# Designing a minibinder against RutB

The target was RutB, a peroxyureidoacrylate/ureidoacrylate amidohydrolase. The binding site lay mostly on its helices, where an alanine-rich patch was bordered by arginines and a loop phenylalanine.

Target sequence: MSTTTAPRRALLVIDVQNEYFTGDMPIEYPSVDISLPNIVTAMAAARAAGVPVIVVQHDAPEASPIFAKGSDGWQLHPQVAAFAADHRINKSMGSAFAGTDLRAWLESHGIDTLTVIGYMTHNCDAATIYQAAHDGLQVEFLQDATGTLPYANAGGTASAEEIHRVFSTVFHSNFAAVVSTQDWLDAVRAGKPLDKDNIYLSNQRARKAQAN

Starting binder, 65 residues: GFDFSDYDEAQEPDYLVELLEEYVDDEELYDEVIEEAVESGFSEEFVRNIADLIVDTREREREEQ

Predicted complex (target, then binder):
């Protein structure tokens, strides 16, 4: 009988597809020269630790200017495509749970902790993180194995750095433990959970910093 | 020696993991896999991270049994 058990993790590799590298949606922050090696490291480490790896690929209609099913942009990045994943998911919505077998797969494998890597921070990653947290999963977000790009629209303008920083801060306040890939490797080696913050303390620290 | 002669195959994380898992209980051969992987073009940091994780995971599994 065990009184303490290690987190039962799965690594979720979201939408690491060529559109974000050489296509029409180039990731800007963190640079893919940082995030892709970290994605590969996390996948190899998961395999080495017996952590299941789930690879997600986004499908858009053939007429779409981005991620059109069958196009070069739609293809998984070669370094992810070469990996022998434990499960593969094709999705057409933001959340990796929406219209897929992800929830059932996680339940049938006894997973209690979902580690999110891949693209994009504010989009598919965020939609998946929010849904996982609401479903009662512990969620981990590897800040240097993810990334995004800038927007300008009626809501304003935001650089890739601003989007990544803002969403990471919001995630850590309530939804996911935001850590580096190396911190995650250390936690996996130790069989230990990673902690996130809460909205009260996160806000209190920000208010104290403003008063100074 | 260990065969990392095909650069594309040697960069696949699955192959390195398989070899390290196979030899984790033989310190001399384990070190040889690490050395050969780095010499063939794997990043030393990458190889070290994976190798240490396999050892630590094996030790934790033994303690939990």
């Amino acid at each position: 009988m065990s009184t303490t058990t290690a987190p039962r993790r799965a690594l979720l590799v979201i939408d690491v597809q060529n559109e974000y590298f050489t296509g029409d949606m180039p990731i800007e922050y963190p640079s893919v020269d940082i995030s892709l090696p970290n994605i590969v490291t996390a996948m190899a480490a998961a395999r080495a630790a017996g952590v299941p790896v789930i690879v997600v690929q986004h499908d858009a209609p053939e007429a779409s200017p981005i991620f059109a099913k069958g196009s070069d942009g739609w293809q998984l990045h070669p370094q992810v495509a070469a990996f022998a994943a434990d499960h593969r998911i094709n999705k057409s919505m933001g959340s990796a749970f929406a219209g897929t077998d992800l929830r059932a797969w996680l339940e049938s494998h006894g997973i209690d902790t979902l580690t999110v890597i891949g693209y994009m921070t504010h989009n598919c990653d965020a939609a998946t993180i929010y849904q996982a947290a609401h479903d009662g999963l512990q969620v981990e977000f590897l800040q240097d194995a993810t990334g995004t790009l800038p927007y300008a629209n009626a809501g304003g303008t935001a650089s890739a750095e601003e989007i990544h920083r803002v969403f990471s801060t919001v995630f850590h306040s309530n939804f996911a433990a935001v850590v580096s890939t190396q911190d995650w490797l250390d936690a996996v080696r130790a069989g230990k959970p990673l902690d996130k913050d809460n909205i009260y303390l996160s806000n209190q620290r920000a208010r104290k910093a403003q008063a100074n | 020696g260990f065969d990392f002669s095909d650069y594309d195959e040697a960069q696949e994380p699955d192959y390195l993991v398989e070899l390290l898992e196979e030899y984790v209980d033989d310190e001399e051969l384990y070190d040889e896999v690490i050395e050969e992987a780095v010499e063939s073009g794997f990043s030393e940091e990458f190889v070290r991270n994976i190798a240490d994780l396999i050892v630590d995971t094996r030790e934790r599994e033994r303690e939990e049994q």

The binder met the site with its first and third helices. Each trial made substitutions in the parent, the best binder up to that point, and was compared with it. All structures and binding effects here are a model's plausible estimates, not laboratory measurements.

## Trial 1: valine in place of Pro13, isoleucine in place of Asp14, leucine in place of Thr57

The triple variant was predicted to bind more weakly and was dropped. In the parent's first helix, Pro13 grazed the target's Ala44, while Asp14 engaged its Arg47, Phe83 and Ala84. Thr57, in the third helix, rested on the target's Ala49. The variant could not be placed reliably, and no single substitution could be blamed.

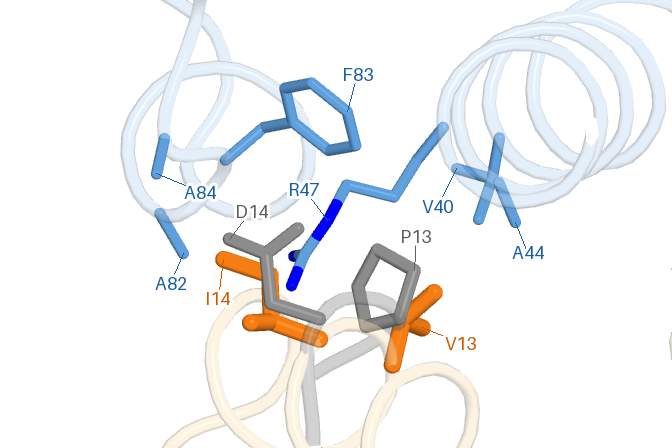
Isoleucine replacing Asp14 and valine replacing Pro13 are overlaid on the parent's pose near the target's Ala44, Arg47 and Phe83, with old side chains gray, new ones orange and target residues blue. Throughout, dashed lines are the polar contacts of just the one model drawn; the description keeps to bonds found in a majority of the models.

## Trial 2: glutamine in place of Val17

Glutamine was predicted to weaken binding, so valine stayed. From the first helix, Val17 lay against the target's Ala44, Arg47 and Ala48. The variant's position was uncertain, but a longer, polar side chain plausibly suited this largely nonpolar spot poorly.

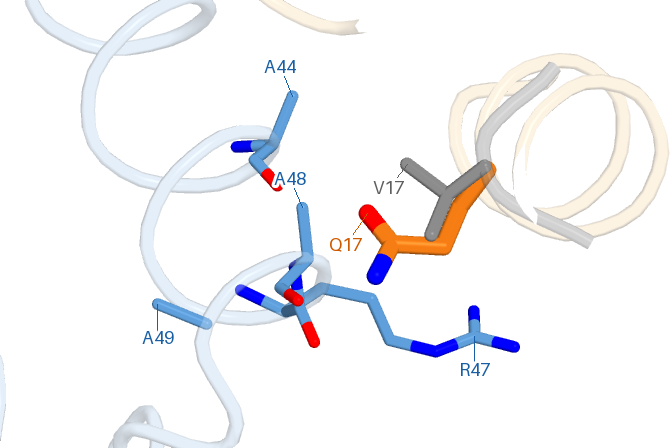
Glutamine replacing Val17 is overlaid on the parent's pose beside the target's Ala44, Arg47 and Ala48.

## Trial 3: valine in place of Leu53

This variant was predicted to bind more tightly and became the parent. Leucine had reached from the third helix to the target's Ala45, Ala49, Val188 and Arg189. Valine kept Ala49 and Arg189 and picked up Ala48. The shorter side chain may have let the helix settle better against the alanines.

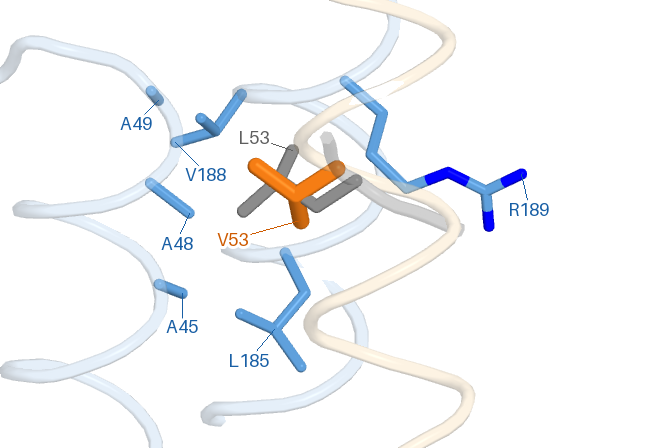
Valine replaces Leu53 near the target's Ala48, Ala49, Val188 and Arg189.

## Trial 4: tyrosine in place of Asp14, lysine in place of Phe46, histidine in place of Asn49

Predicted binding was far worse, and the parent was retained. Besides Asp14, the trial altered two third-helix contacts: Phe46 covered the target's Val40, Thr41 and Ala44, and Asn49 hydrogen-bonded to its Gln182 and touched Leu185. No dependable pose emerged. Placing a charge where the ring had been may have been costly, but that was not tested alone.

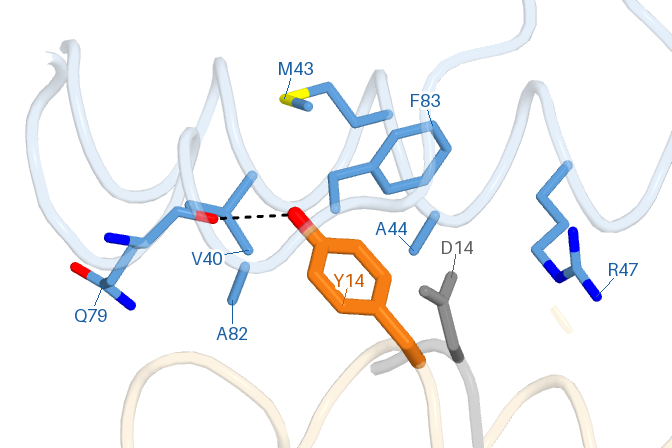
Tyrosine replaces Asp14 near the target's Arg47, Ala82 and Phe83.

## Trial 5: lysine in place of Glu21

With lysine, the binder was predicted to bind much more tightly, and it became the parent. The first-helix glutamate had only brushed the target's Arg47 and Ala48. Lysine hydrogen-bonded to the backbone of Arg47, probably the source of the gain, since its amine can donate to a carbonyl oxygen that a carboxylate would repel. Meanwhile, the binder's Pro13 settled onto the target's Val40 and Phe83, and Phe46 left Val40.

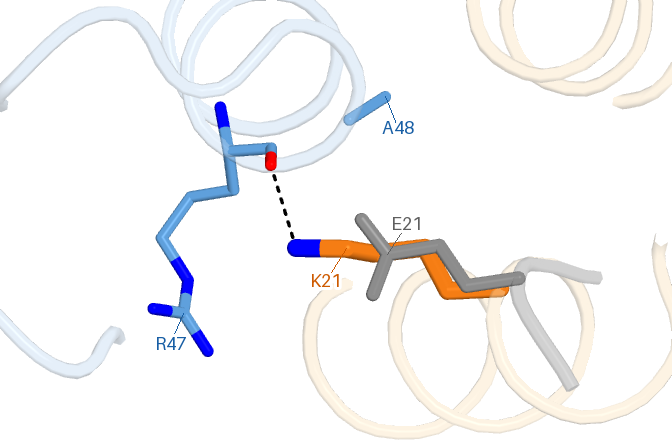
Lysine replaces Glu21 beside the target's Arg47 and Ala48.

## Trial 6: methionine in place of Asp14

Methionine was predicted to bind far more weakly and was rejected. It still touched the target's Phe83 but lacked aspartate's salt bridge to Arg47 and hydrogen bond to the Ala84 backbone. The binder's Glu18 also lost its bridge to Arg47, and Pro13 left Phe83. The flexible side chain apparently offered little in exchange.

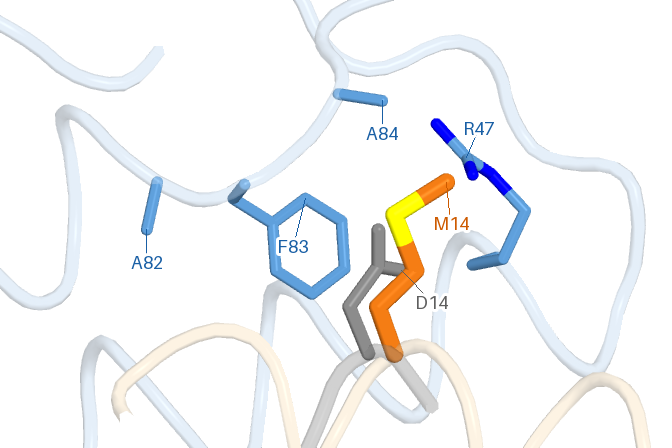
Methionine replaces Asp14 near the target's Arg47, Phe83 and Ala84.

## Trial 7: valine in place of Pro13

The variant was predicted to bind worse, so proline remained. Proline had nestled against the target's Val40 and Phe83, whereas valine only skimmed Val40 and Ala44. The binder's Ala10 reached the target's Ala82, but Glu18 lost its salt bridge to Arg47, suggesting a less favorable seating of the helix in this parent.

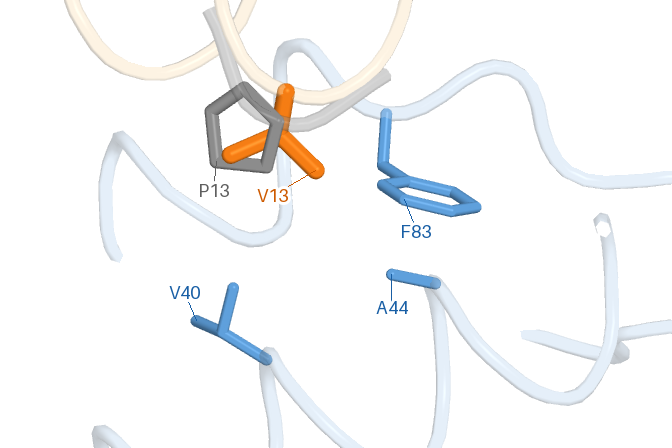
Valine replaces Pro13 near the target's Val40, Ala44 and Phe83.

## Trial 8: proline in place of Asp14, aspartate in place of Glu18, valine in place of Ile54, alanine in place of Glu63

Together these were predicted to bind better, and all were carried forward. Pro14 gave up aspartate's polar bonds but lay against the target's Arg47, Ala82 and Phe83. Asp18 preserved the salt bridge to Arg47. In the third helix, Val54 kept the contact with the target's Ala48, and position 63 remained without a steady partner. Credit could not be divided, but an acid at position 14 was evidently dispensable here.

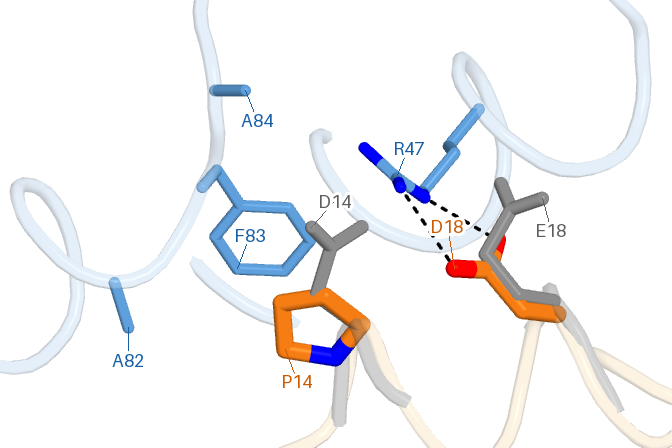
Proline replaces Asp14 and aspartate replaces Glu18 near the target's Arg47, Ala82 and Phe83.

## Trial 9: tyrosine in place of Lys21

Much weaker binding was predicted, and lysine was kept. The variant had no trustworthy placement. A stiff aromatic side chain probably could not reproduce lysine's hydrogen bond to the backbone of the target's Arg47.

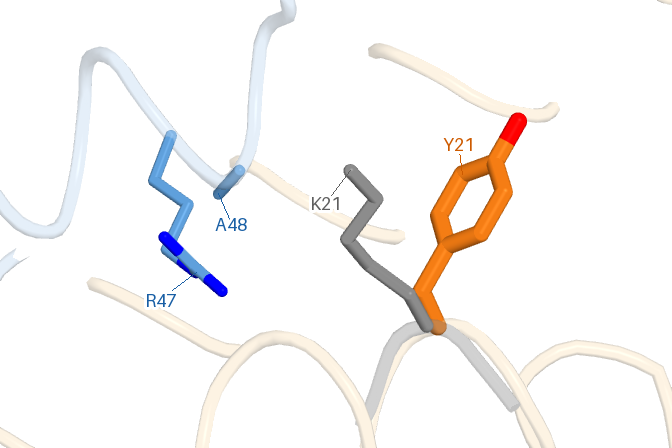
Tyrosine replacing Lys21 is overlaid on the parent's pose beside the target's Arg47 and Ala48.

## Trial 10: leucine in place of Arg60

Predicted binding was essentially unchanged, and the parent stood. Late in the third helix, arginine had hydrogen-bonded to the backbone of the target's Arg189, which leucine merely grazed. That bond seemed to contribute little.

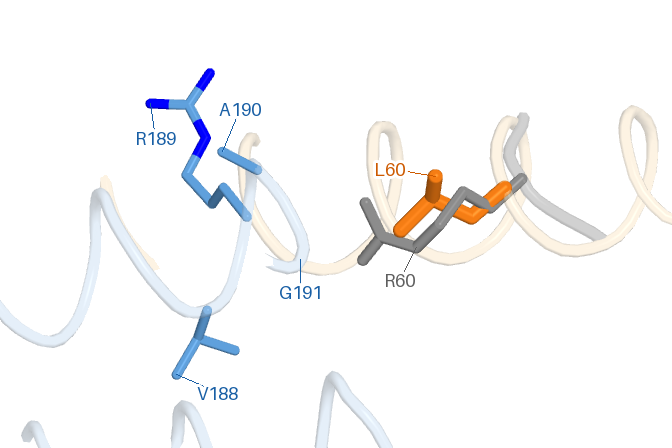
Leucine replaces Arg60 near the target's Val188 and Arg189.

## Trial 11: threonine in place of Val17

Threonine was predicted to bind far worse and was discarded. It resembles valine in shape but swaps a methyl for a hydroxyl. With no reliable pose to inspect, a likely explanation was the cost of burying that hydroxyl against the target's Ala44 and Ala48.

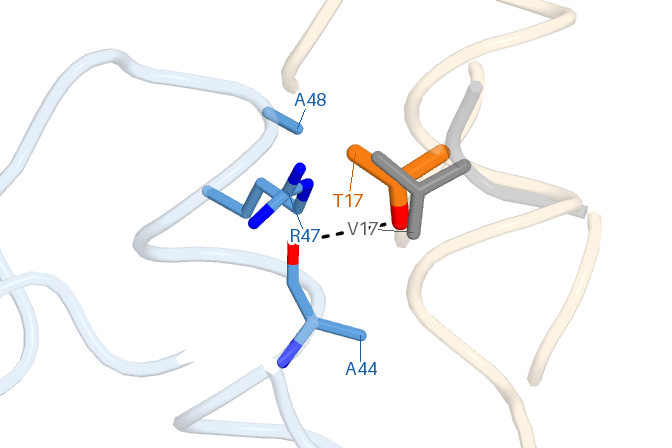
Threonine replaces Val17 beside the target's Ala44, Arg47 and Ala48.

## Trial 12: tyrosine in place of Val17, tryptophan in place of Glu45, arginine in place of Thr57

This combination was predicted to bind much more weakly and was set aside. Val17 and Thr57 had sat on the target's alanines, while third-helix Glu45 scarcely reached its Gln182. All three replacements were larger, so crowding was plausible, though the model could not settle on a pose.

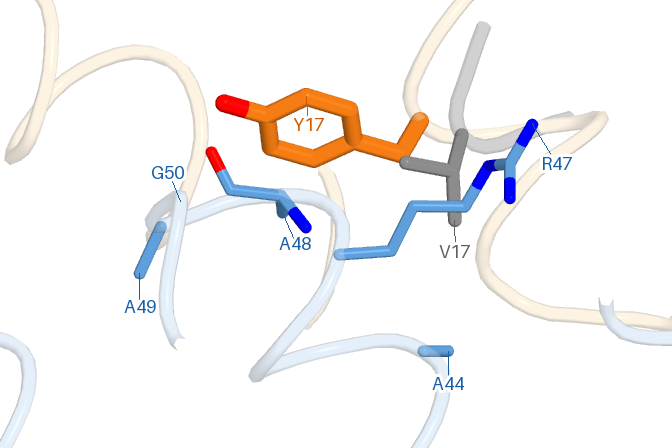
Tyrosine replacing Val17 is overlaid on the parent's pose near the target's Ala44, Arg47 and Ala48.

## Trial 13: valine in place of Pro13

This time valine was predicted to bind about as well as the parent, which was retained. Unlike in trial 7, it kept proline's contacts with the target's Val40 and Phe83. The binder's Gln11 gained the target's Ala82, while Pro14 left Arg47. The substitutions inherited from trial 8 had apparently made position 13 more tolerant.

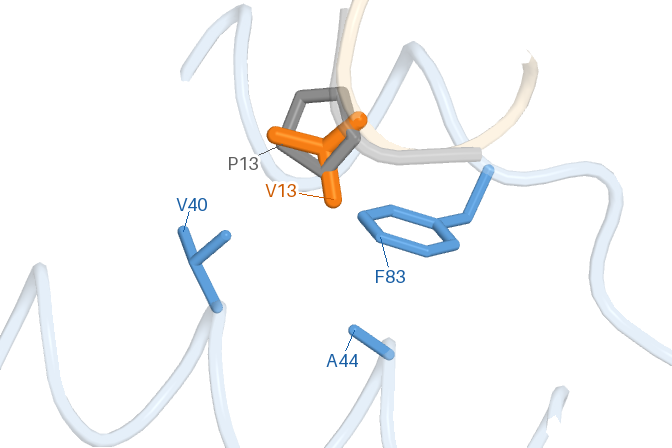
Valine replaces Pro13 beside the target's Val40, Ala44 and Phe83.

## Trial 14: glycine in place of Val17

Glycine brought a large drop in predicted binding, so valine stayed. The pose was unresolved. Removing the side chain presumably left a gap over the target's Ala44, Arg47 and Ala48, and may have loosened the binder's helix.

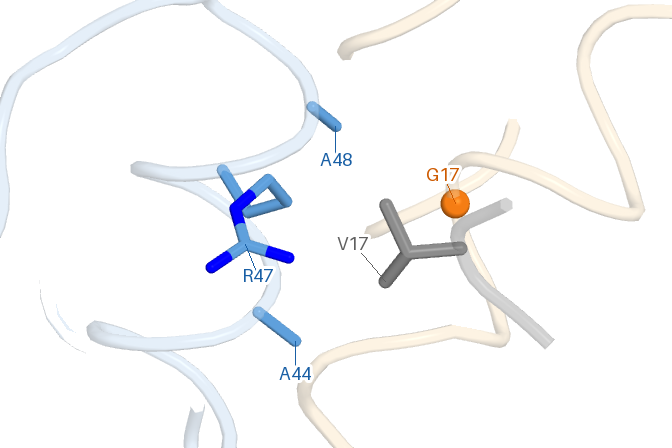
Glycine replaces Val17 near the target's Ala44, Arg47 and Ala48.

## Trial 15: leucine in place of Pro14, histidine in place of Asn49, glutamate in place of Val53

The variant was predicted to bind far worse and was not kept. All three positions had touched the target, and the new arrangement could not be established. Glutamate may have been ill-suited to valine's place against the target's Ala48 and Ala49, but either other substitution could also have contributed.

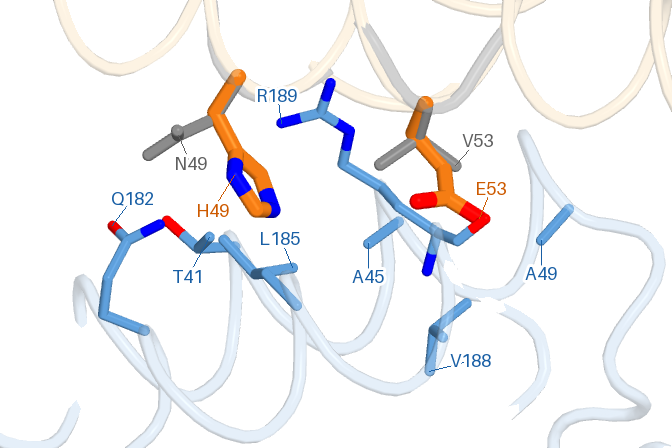
Glutamate replacing Val53 and histidine replacing Asn49 are overlaid on the parent's pose near the target's Ala49, Gln182 and Leu185.

## Trial 16: glutamate in place of Gln11, lysine in place of Glu45, alanine in place of Asp56

Tighter binding was predicted, making this the parent. Glu11, in the first helix, just reached the target's Ala82, and Lys45 brushed Gln182 as glutamate had. Third-helix Ala56 still touched the target's Arg189 but lacked aspartate's salt bridge. The binder's Asp52 also lost its bridge to Arg189, and both it and Val53 stopped packing there. These contacts did not explain the gain.

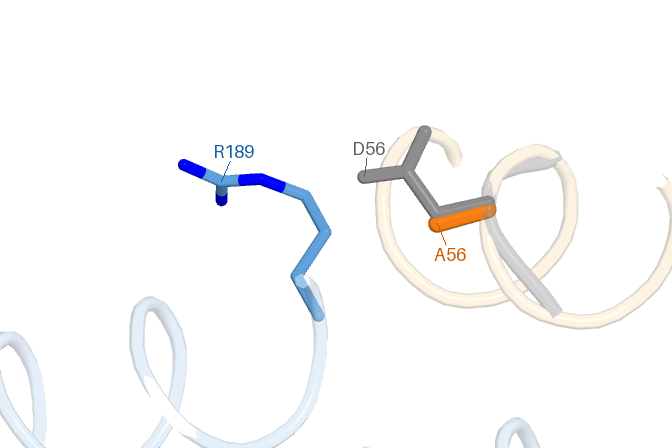
Alanine replaces Asp56 beside the target's Arg189.

## Trial 17: threonine in place of Ser5, methionine in place of Phe42, aspartate in place of Ser43

The variant was predicted to bind about equally well, so the parent stayed. All three positions lay in binder loops, without lasting target contacts before or after.

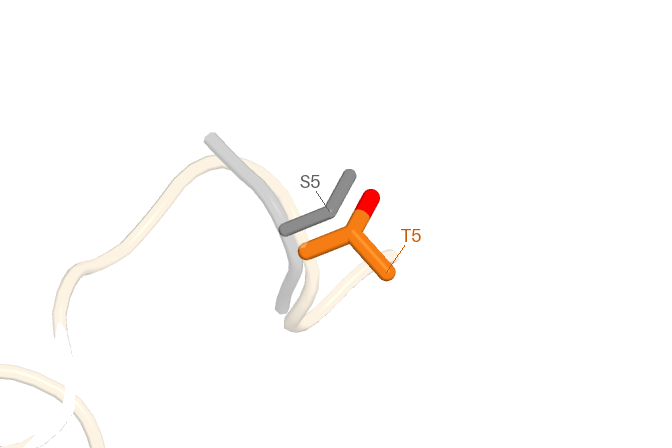
Threonine replaces Ser5, with no target residue near enough to show.

## Trial 18: arginine in place of Glu12, alanine in place of Glu39, alanine in place of Glu59

These substitutions were predicted to bind better and were adopted. They lay in the binder's first, second and third helices, respectively, and none held a steady target contact before or after. Reduced negative charge or steadier helices might have helped, but the contacts offered no explanation.

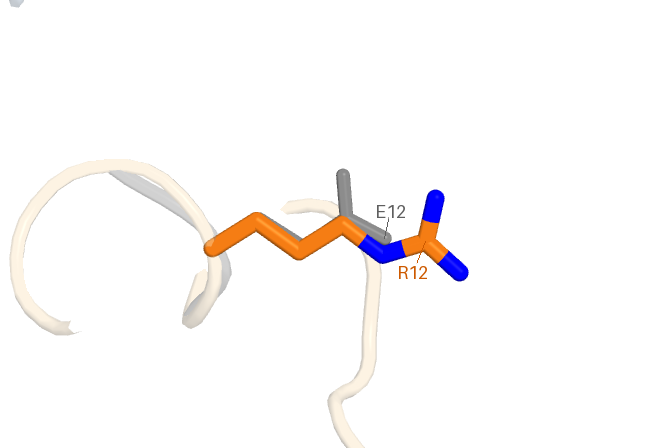
Arginine replaces Glu12, with no target residue near enough to show.

## The final design

The best design combined the substitutions from trials 3, 5, 8, 16 and 18. It was predicted to bind far more tightly than the starting binder, with a confidently modelled interface.

Final sequence: GFDFSDYDEAERPPYLVDLLKEYVDDEELYDEVIEEAVASGFSEKFVRNIADVVVATRARERAEQ

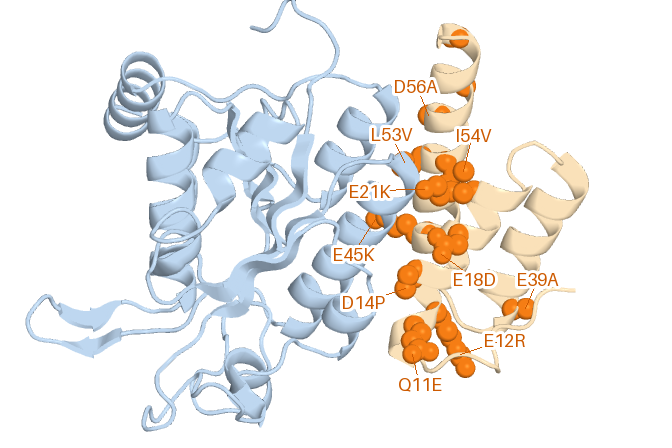
The final complex shows the target in pale blue and the binder in pale orange, with side chains that differ from the start as orange spheres.

## What this target wants from a binder

The predictions favored compact nonpolar side chains against the target's Ala44, Ala45, Ala48 and Ala49. Valine was preferred at binder position 17 over glutamine, threonine and glycine, and at position 53 over leucine. Phe46, Ile50, Val54 and Thr57 completed this surface, though none was tested alone.

Around the target's Arg47, the predictions favored lysine at binder position 21, bonded to the backbone, over glutamate or tyrosine. Asp18 supplied a salt bridge, and Pro13 and Pro14 packed against the target's neighboring Phe83. Methionine at position 14 fared poorly, while tolerance of valine at 13 depended on the parent.

On the other flank, the binder's Asn49 hydrogen-bonded to the target's Gln182, but salt bridges and the backbone hydrogen bond to its Arg189 appeared dispensable. Above all, the predictions argued against polarity or an empty space at binder position 17 and against losing Lys21, and more tentatively against bulk or charge over the alanine patch.